Fitting a minibinder to a helical face of Gins51

The surface this binder covers is a set of helices on the Gins51 C-terminal domain-containing protein from Candidatus Hadarchaeia, where aromatic and aliphatic side chains lie among charged ones. The binder is a three-helix miniprotein of 70 residues. All structures and binding effects here come from computation rather than measurement.

Target sequence: MNFSLEELFKVYHQEKTSRELAEIPEDFYQSVGEHISRLNAELSRSDGVRRELLREEIRGIVFMVQEIHFTRLVKALARVAQGGIPAPLLEREHQAFGEIRQSLERLYSEMIQPAISGEVEVAPPQSITNILCIMLADFRERIVGADMKSYGPFRRGEIASLPAPNADILVKHGLARRITVKA

Starting binder: GPSIGRALFRMRAATGFTTPEERQEGLDDYRERHARLVRLLEESDDPEDRERIQYLIELYEEAIEELESQ

Predicted starting complex, target first:
């Protein structure tokens, strides 16, 4: 697709004046980049007014391209925040915003939803340490430790790492034995 | 590439032409670039350069008129 400054100004105004994402050609940025490359080559061979003219042209193109990109970014992020799929997007934009959407959905499901439903794990006291034990009996059911984590089931002879309060109870009742580890 | 913090700042600044303040900022930018091109035209003797500068001036004048009509 041939680059033209008229096309660039048109895209720039369309993007800046609409609430919706403008439809732009898939090769739009490639075409702009090829034109800037040609202008830079001409710039390297120029002096005087020709040089300043080329610098001014390049600066204007770079400004509009950056503004187009950041305006599209704002619109797409707003759509993602509303739970939608921003469109129309270029392929690379779709890939980027797909990853962003997935990350935001994961954040909500892992942190926000458990909190508002009351389905959170109670944080264990930081002073609780686990003790290595050998189990002296079978435990067919899972148990909730003092750290509010689930442990088990256990078989006789299994080595388990249990919170000290839980381990102490089992040792006291002859259901487990502490394992002492020497460095 | 720019940091995520800098990109977010630019997102707030790149709000479009939907408010009077945004439109005025766009007009100020266009007029500044137009003025630089006019000065270059005054300094130019080469016919090819002058034609190119005049073309750019006309593009900015059209863009200014479009933005003012909104």
């Amino acid at each position: 697709m041939n680059f033209s400054l008229e096309e660039l100004f048109k895209v720039y105004h369309q993007e800046k004046t609409s609430r919706e994402l403008a439809e732009i050609p898939e090769d739009f940025y490639q075409s702009v980049g090829e034109h800037i490359s040609r202008l830079n080559a001409e710039l390297s061979r120029s002096d005087g007014v020709r040089r300043e003219l080329l610098r001014e042209e390049i600066r204007g193109i770079v400004f509009m391209v950056q503004e187009i990109h950041f305006t599209r970014l704002v619109k797409a992020l707003a759509r993602v925040a509303q739970g939608g799929i921003p469109a129309p997007l270029l392929e690379r934009e779709h890939q980027a915003f797909g990853e962003i959407r997935q990350s935001l959905e994961r954040l909500y499901s892992e942190m926000i939803q458990p909190a508002i439903s009351g389905e959170v794990e109670v944080a264990p006291p930081q002073s609780i340490t686990n003790i290595l034990c050998i189990m002296l009996a079978d435990f067919r059911e899972r148990i909730v430790g003092a750290d509010m984590k689930s442990y088990g089931p256990f078989r006789r002879g299994e080595i388990a790492s249990l919170p000290a309060p839980n381990a102490d109870i089992l040792v006291k009742h002859g259901l487990a034995r502490r394992i002492t580890v020497k460095a | 590439g720019p940091s995520i913090g800098r990109a977010l700042f630019r997102m707030r600044a790149a709000t479009g032409f939907t408010t009077p303040e945004e439109r005025q900022e766009g007009l100020d930018d266009y007029r500044e670039r137009h003025a630089r091109l006019v000065r270059l035209l005054e300094e130019s003797d080469d016919p090819e350069d002058r034609e190119r500068i005049q073309y750019l001036i006309e593009l900015y004048e059209e863009a200014i008129e479009e933005l003012e009509s909104q």

At the outset, the binder's helix 1 meets target E67, L73 and V74. Helix 2 reaches target Y12, H13, E52, E56 and F63, while helix 3 runs from target R50 and L53 to F9 and H13. Each mutant is made from, and compared with, the working design, meaning the best one so far. Replacements are always in the binder.

1. Does binding survive E58M/L59A intact? Yes, and it is predicted to improve. On helix 3, E58 has no steady partner, whereas M58 lies against target F9. Shrinking L59 gives up target L5 but keeps F9 and adds Y12 and M64, with a backbone hydrogen bond to Y12. Alanine may let the helix settle closer while methionine covers an aromatic ring, though their contributions can't be separated. Both enter the working design.

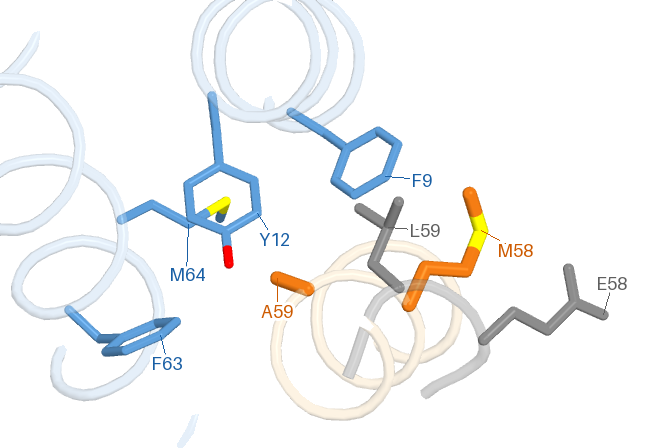
L59A and E58M, with old side chains in gray, new ones in orange, and target F9, Y12, F63 and M64 in blue. Here and below, any dashes link polar atoms that lie close in one sampled model; the discussion ignores those that don't recur across predictions.

2. What's the verdict on R10K/L37A/E62V? Favourable: predicted binding improves. In helix 1, K10 keeps the arginine's contact with target F70 and adds Q66 and a salt bridge to E67. On helix 3, V62 trades the glutamate's contacts with target F9 and H13 for Y12 and K16. Binder position 37, in helix 2, only grazes target E56 either way. Binder Y30 also gains a hydrogen bond to target E67, so the benefit has several possible sources. All three replacements are kept.

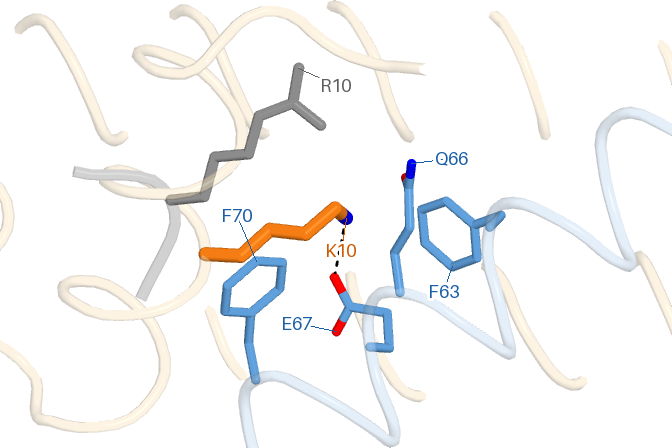
R10K beside target F63, Q66, E67 and F70.

3. Does A37L/L56F/M58D weaken the interaction? Yes, severely in the prediction, which yields no reliable bound arrangement. In the working design, L56 on helix 3 fits against target L5, E56 and G60, and binder M58 covers target F9. Phenylalanine may be too bulky for the first spot and aspartate too polar for the second, while A37L merely restores the starting residue. The mutant is dropped.

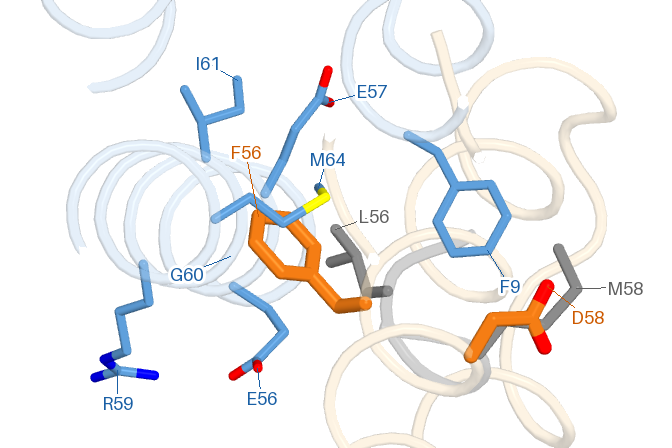
L56F and M58D laid onto the earlier pose, near target F9, E56, G60 and M64.

4. How should E43A/S44T/E48D compare with the working design? Binding is likely comparable. These positions surround the loop between helices 2 and 3. A43 just brushes target V49, T44 rests more fully on target L53 than serine does, and neither acid at binder position 48 finds a lasting partner. This edge of the interface seems tolerant, and the working design stays as it is.

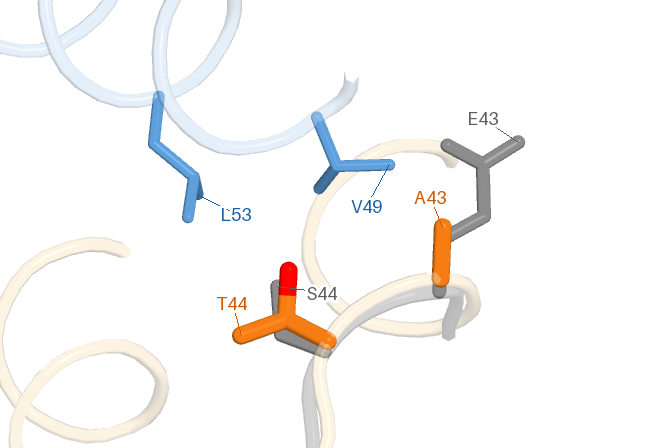
S44T and E43A with target V49 and L53.

5. Does binding come through K10L/L40I intact? Yes, it is modelled as about the same. L10 still lies against target Q66 and F70 but cannot form the salt bridge to E67. In helix 2, I40 keeps target L53 and E56 while letting go of E52. The salt bridge therefore looks dispensable, although a new hydrogen bond from binder R6 to target Q66 may compensate. Neither replacement is adopted.

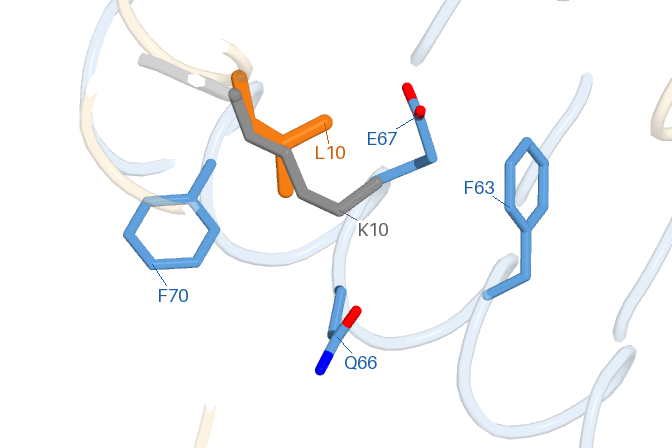
K10L among target F63, Q66, E67 and F70.

6. What's the verdict on T15L/A37N/Y60S? Unfavourable, with weaker predicted binding. Y60 on helix 3 leans on target F63 and hydrogen-bonds to E56, whereas the short serine holds neither. L15, in helix 1, touches target V74 as threonine does, and binder N37 gains its own hydrogen bond to target E56. Losing the tyrosine is thus the likeliest cause, and the mutant is set aside.

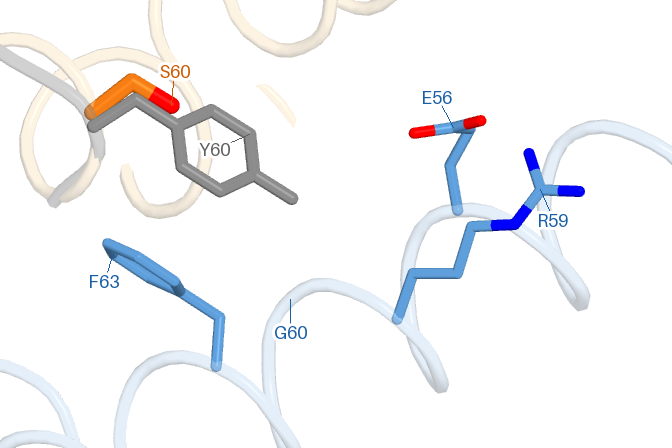
Y60S opposite target E56, R59, G60 and F63.

7. Does Y30W/R36T loosen the binder's hold? Yes, the computed interaction weakens. Both sit in helix 2. W30 still meets target F63 but lacks the tyrosine's hydrogen bond to E67. T36 escapes the arginine's proximity to positively charged target R59, yet forfeits the salt bridge to E56. A new bridge from binder R39 to target E52 apparently doesn't cover these losses, so nothing carries forward.

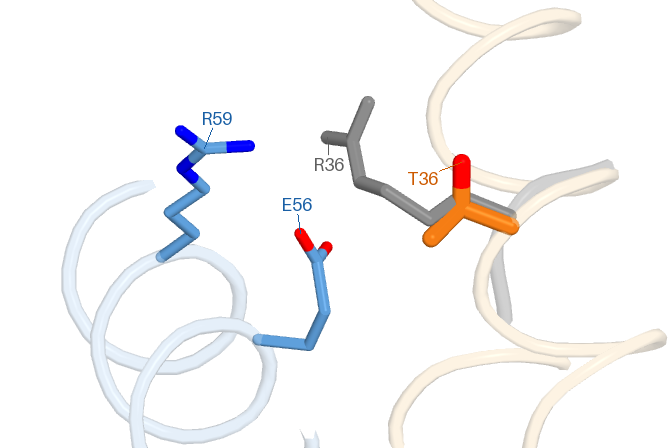
R36T next to target E56 and R59.

8. What is the expected outcome of T15W/R52L/A59W? Binding is likely to be greatly impaired, and no trustworthy complex emerges. In the working design, A59 nestles among target F9, Y12 and M64, where tryptophan probably has no room. R52L on helix 3 also removes the charge that pairs with target E57, and T15W adds bulk where the binder meets target V74. The working design stands.

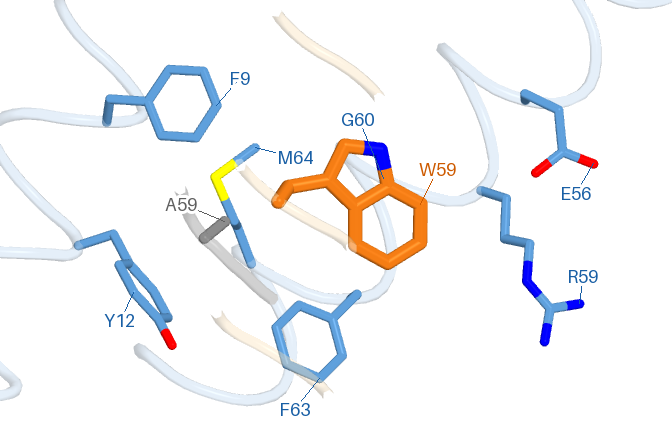
A59W with target residues including F9, Y12, F63 and M64.

9. Does binding survive Y55K/Y60E intact? No, it is predicted to weaken sharply. On helix 3, K55 retains the tyrosine's neighbours, target L5, E6 and F9, though it may cover them less well. E60 loses the contact with target F63 and puts a negative charge beside target E56, where there was a hydrogen bond. Repulsion on top of lost packing is a plausible explanation. Both replacements are discarded.

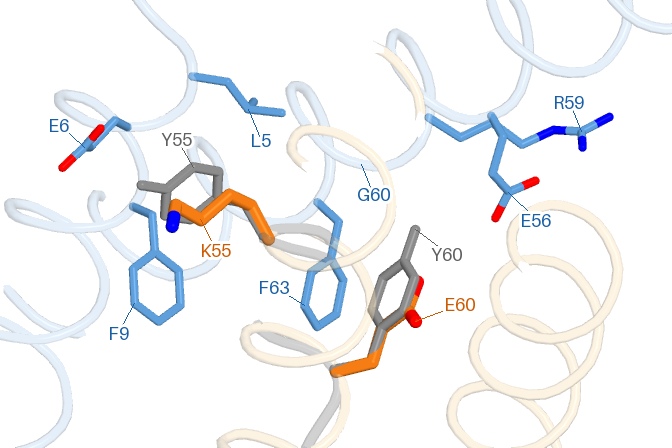
Y55K and Y60E facing target L5, E6, F9, E56 and F63.

10. What's the verdict on I53M/L56E? Strongly unfavourable: predicted binding is far weaker, and the binder can't be placed with confidence. In the working design, I53 on helix 3 touches target L53, a job methionine could conceivably do. L56E is the stronger suspect, since it would push an acid into a packed site beside target E56 and E57. The mutant goes no further.

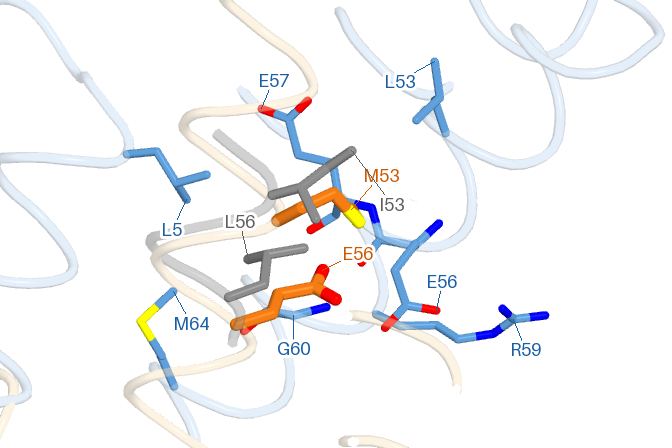
L56E and I53M laid onto the earlier pose, near target L5, L53, E56, E57 and G60.

11. Does T15F/V62I weaken the interaction? No, the modelled interaction is essentially unaffected. F15 keeps target V74 and extends to L77, while binder I62 adds target F9 and H13 to the valine's Y12 and K16. Both sites accept larger hydrophobic groups, but the contacts don't explain why the extra coverage brings no gain. The working design is unchanged.

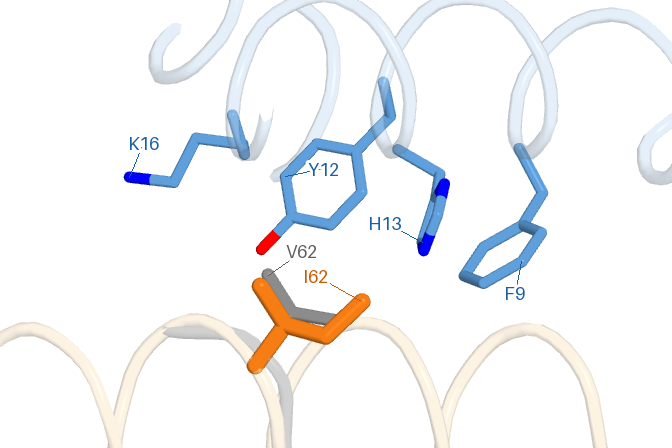
V62I against target F9, Y12, H13 and K16.

12. How should Y30Q/R52L/A59V fare against the working design? Binding is likely impaired. Q30 stays on target F63 without the hydrogen bond to E67, and binder L52 touches target L5 and E57 without the arginine's salt bridge. V59 keeps the alanine's contacts and adds target F63. The lost polar pairings may be responsible, though crowding by valine can't be excluded. None of these is kept.

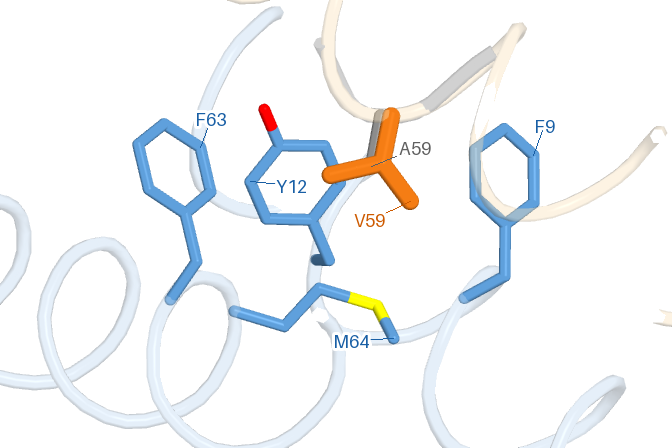
A59V amid target F9, Y12, F63 and M64.

13. Does binding hold up under R33K/L56F? No, computed binding falls steeply, and the binder shifts on the target. In helix 2, K33 swaps the arginine's contact with target F63 for salt bridges to E52 and E56. F56 leaves the leucine's site by target G60 for L53 and E57, and helix 1 loses contacts with target Q66, E67 and V74. As in mutant 3, the ring may not fit where leucine does. This pair is rejected.

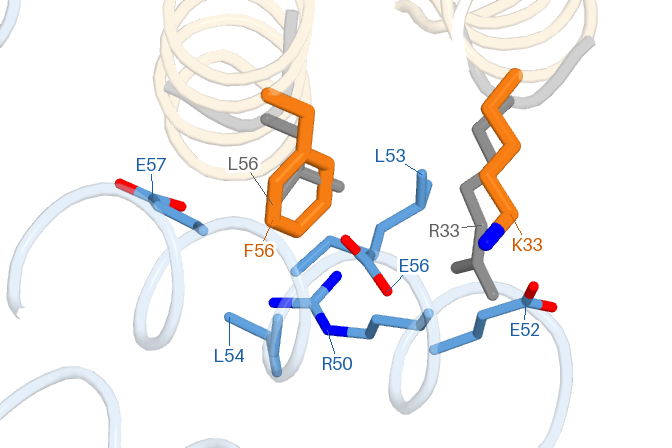
L56F and R33K, with the old binder laid onto the new pose, near target E52, L53, E56 and E57.

14. What's the verdict on P2L/T15A? Favourable, with stronger predicted binding. Near the binder's N-terminus, L2 keeps the proline's contact with target Q66 and also reaches F70, a natural partner for leucine. A15 retreats to a glancing touch on target V74, while binder A14 gains target T71 and binder V62 gains target F9. Better coverage of the aromatic ring, a closer seat for helix 1, or both could account for it. Both replacements join the working design.

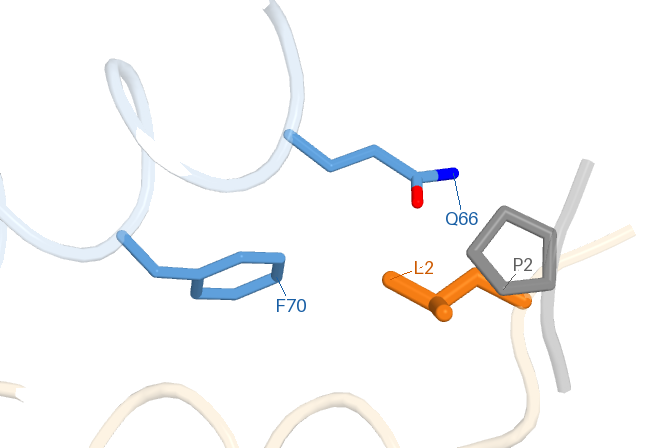
P2L beside target Q66 and F70.

15. Does Y30L/A59L weaken the interaction? Yes, and the predicted loss is large. L30 loses the tyrosine's hold on target F63 and E67. L59 still touches target F9 and M64, but no longer rests on Y12 or makes the backbone hydrogen bond to it. This echoes mutant 1 in reverse, suggesting that leucine props the helix away, although Y30L may share the blame. The mutant is dropped.

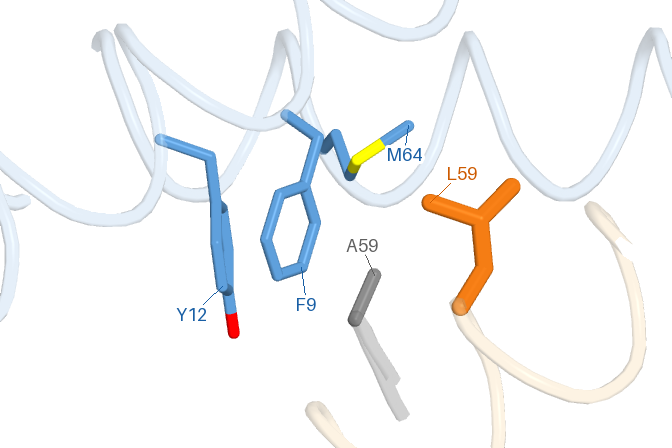
A59L with target F9, Y12 and M64.

16. What outcome is expected for L2K/L56K? Binding is likely much weaker than in the working design. K2 lets go of target Q66 and F70, while binder K56 stays by target E56 and G60 but loses L5. Lysine might seem a good match for the nearby acids, yet no salt bridge appears. Hydrophobic fit seems to matter more than charge at one or both sites, so both leucines stay.

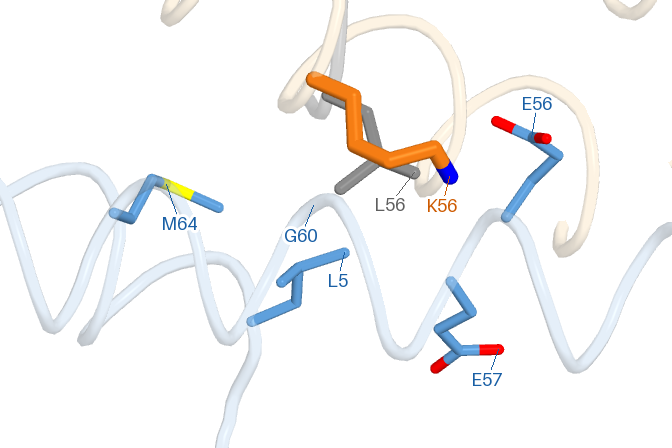
L56K near target L5, E56, E57, G60 and M64.

17. Does binding survive A14V/Y60I intact? No, it weakens in the prediction. V14 in helix 1 meets target T71 and V74 just as alanine does. I60, however, scarcely reaches target F63 and has no hydroxyl to offer target E56, and binder Y30 loses its hydrogen bond to target E67. Hydrophobicity alone appears to be no substitute for this tyrosine. Neither replacement is retained.

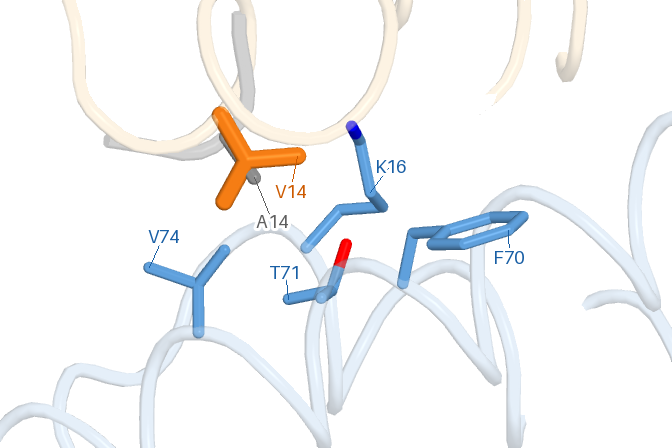
A14V alongside target K16, F70, T71 and V74.

18. What's the verdict on M11F/A37I/A63P? Unfavourable: modelled binding declines. F11 in helix 1 adds target L77 to the methionine's F70, L73 and V74, and binder I37 settles onto target E56. P63 touches target F63 as alanine does, but binder A14, Y30 and R33 lose their links to target T71, E67 and F63, respectively. Proline interrupts helical hydrogen bonding and may distort helix 3, though the bulkier replacements could also disturb the fit. The mutant is set aside.

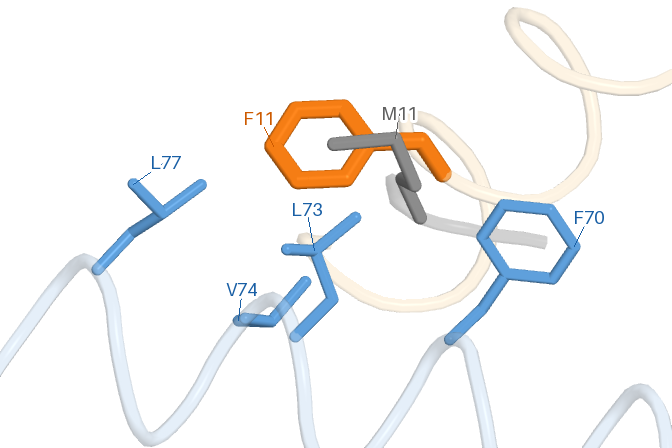
M11F against target F70, L73, V74 and L77.

The best design overall is mutant 14, which carries P2L/R10K/T15A/L37A/E58M/L59A/E62V relative to the start. It is predicted to bind far better than the starting binder, with a confidently modelled interface.

Final binder: GLSIGRALFKMRAAAGFTTPEERQEGLDDYRERHARAVRLLEESDDPEDRERIQYLIMAYEVAIEELESQ

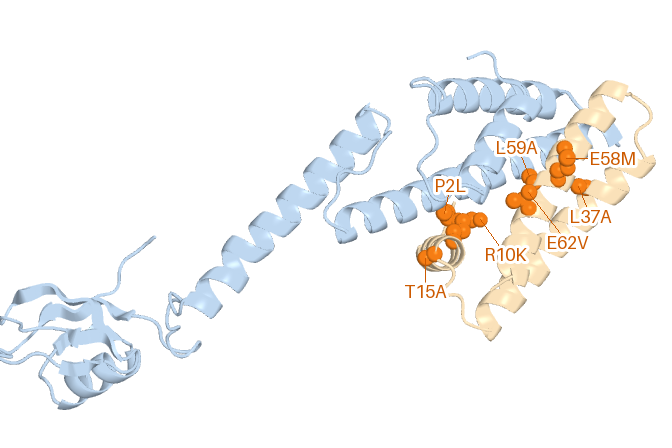
The whole final complex, with the target in pale blue, the binder in pale orange and side chains that differ from the start as orange spheres.

So what does this target want? Because replacements come in groups, preferences at single positions are inferences. The predictions favour a closely seated helix 3, with leucine at binder position 56 over target G60, a small alanine at 59 among target F9, Y12 and M64, and hydrophobic side chains at 58 and 62 around target F9. They also favour tyrosines at binder positions 30 and 60, which both rest on target F63 while hydrogen-bonding to E67 and E56, respectively.

Around that centre, the predictions favour keeping binder R36 and R52 paired with target E56 and E57, and covering the target's F70 to V74 patch with nonpolar residues such as binder L2, M11 and A14. Binder positions 10, 15, 40, 43, 44 and 48 look more forgiving. The things to avoid in the binder appear to be charge or an aromatic ring at 56, bulk at 59, an acid at 60, the loss of either tyrosine at 30 or 60, and possibly proline within helix 3.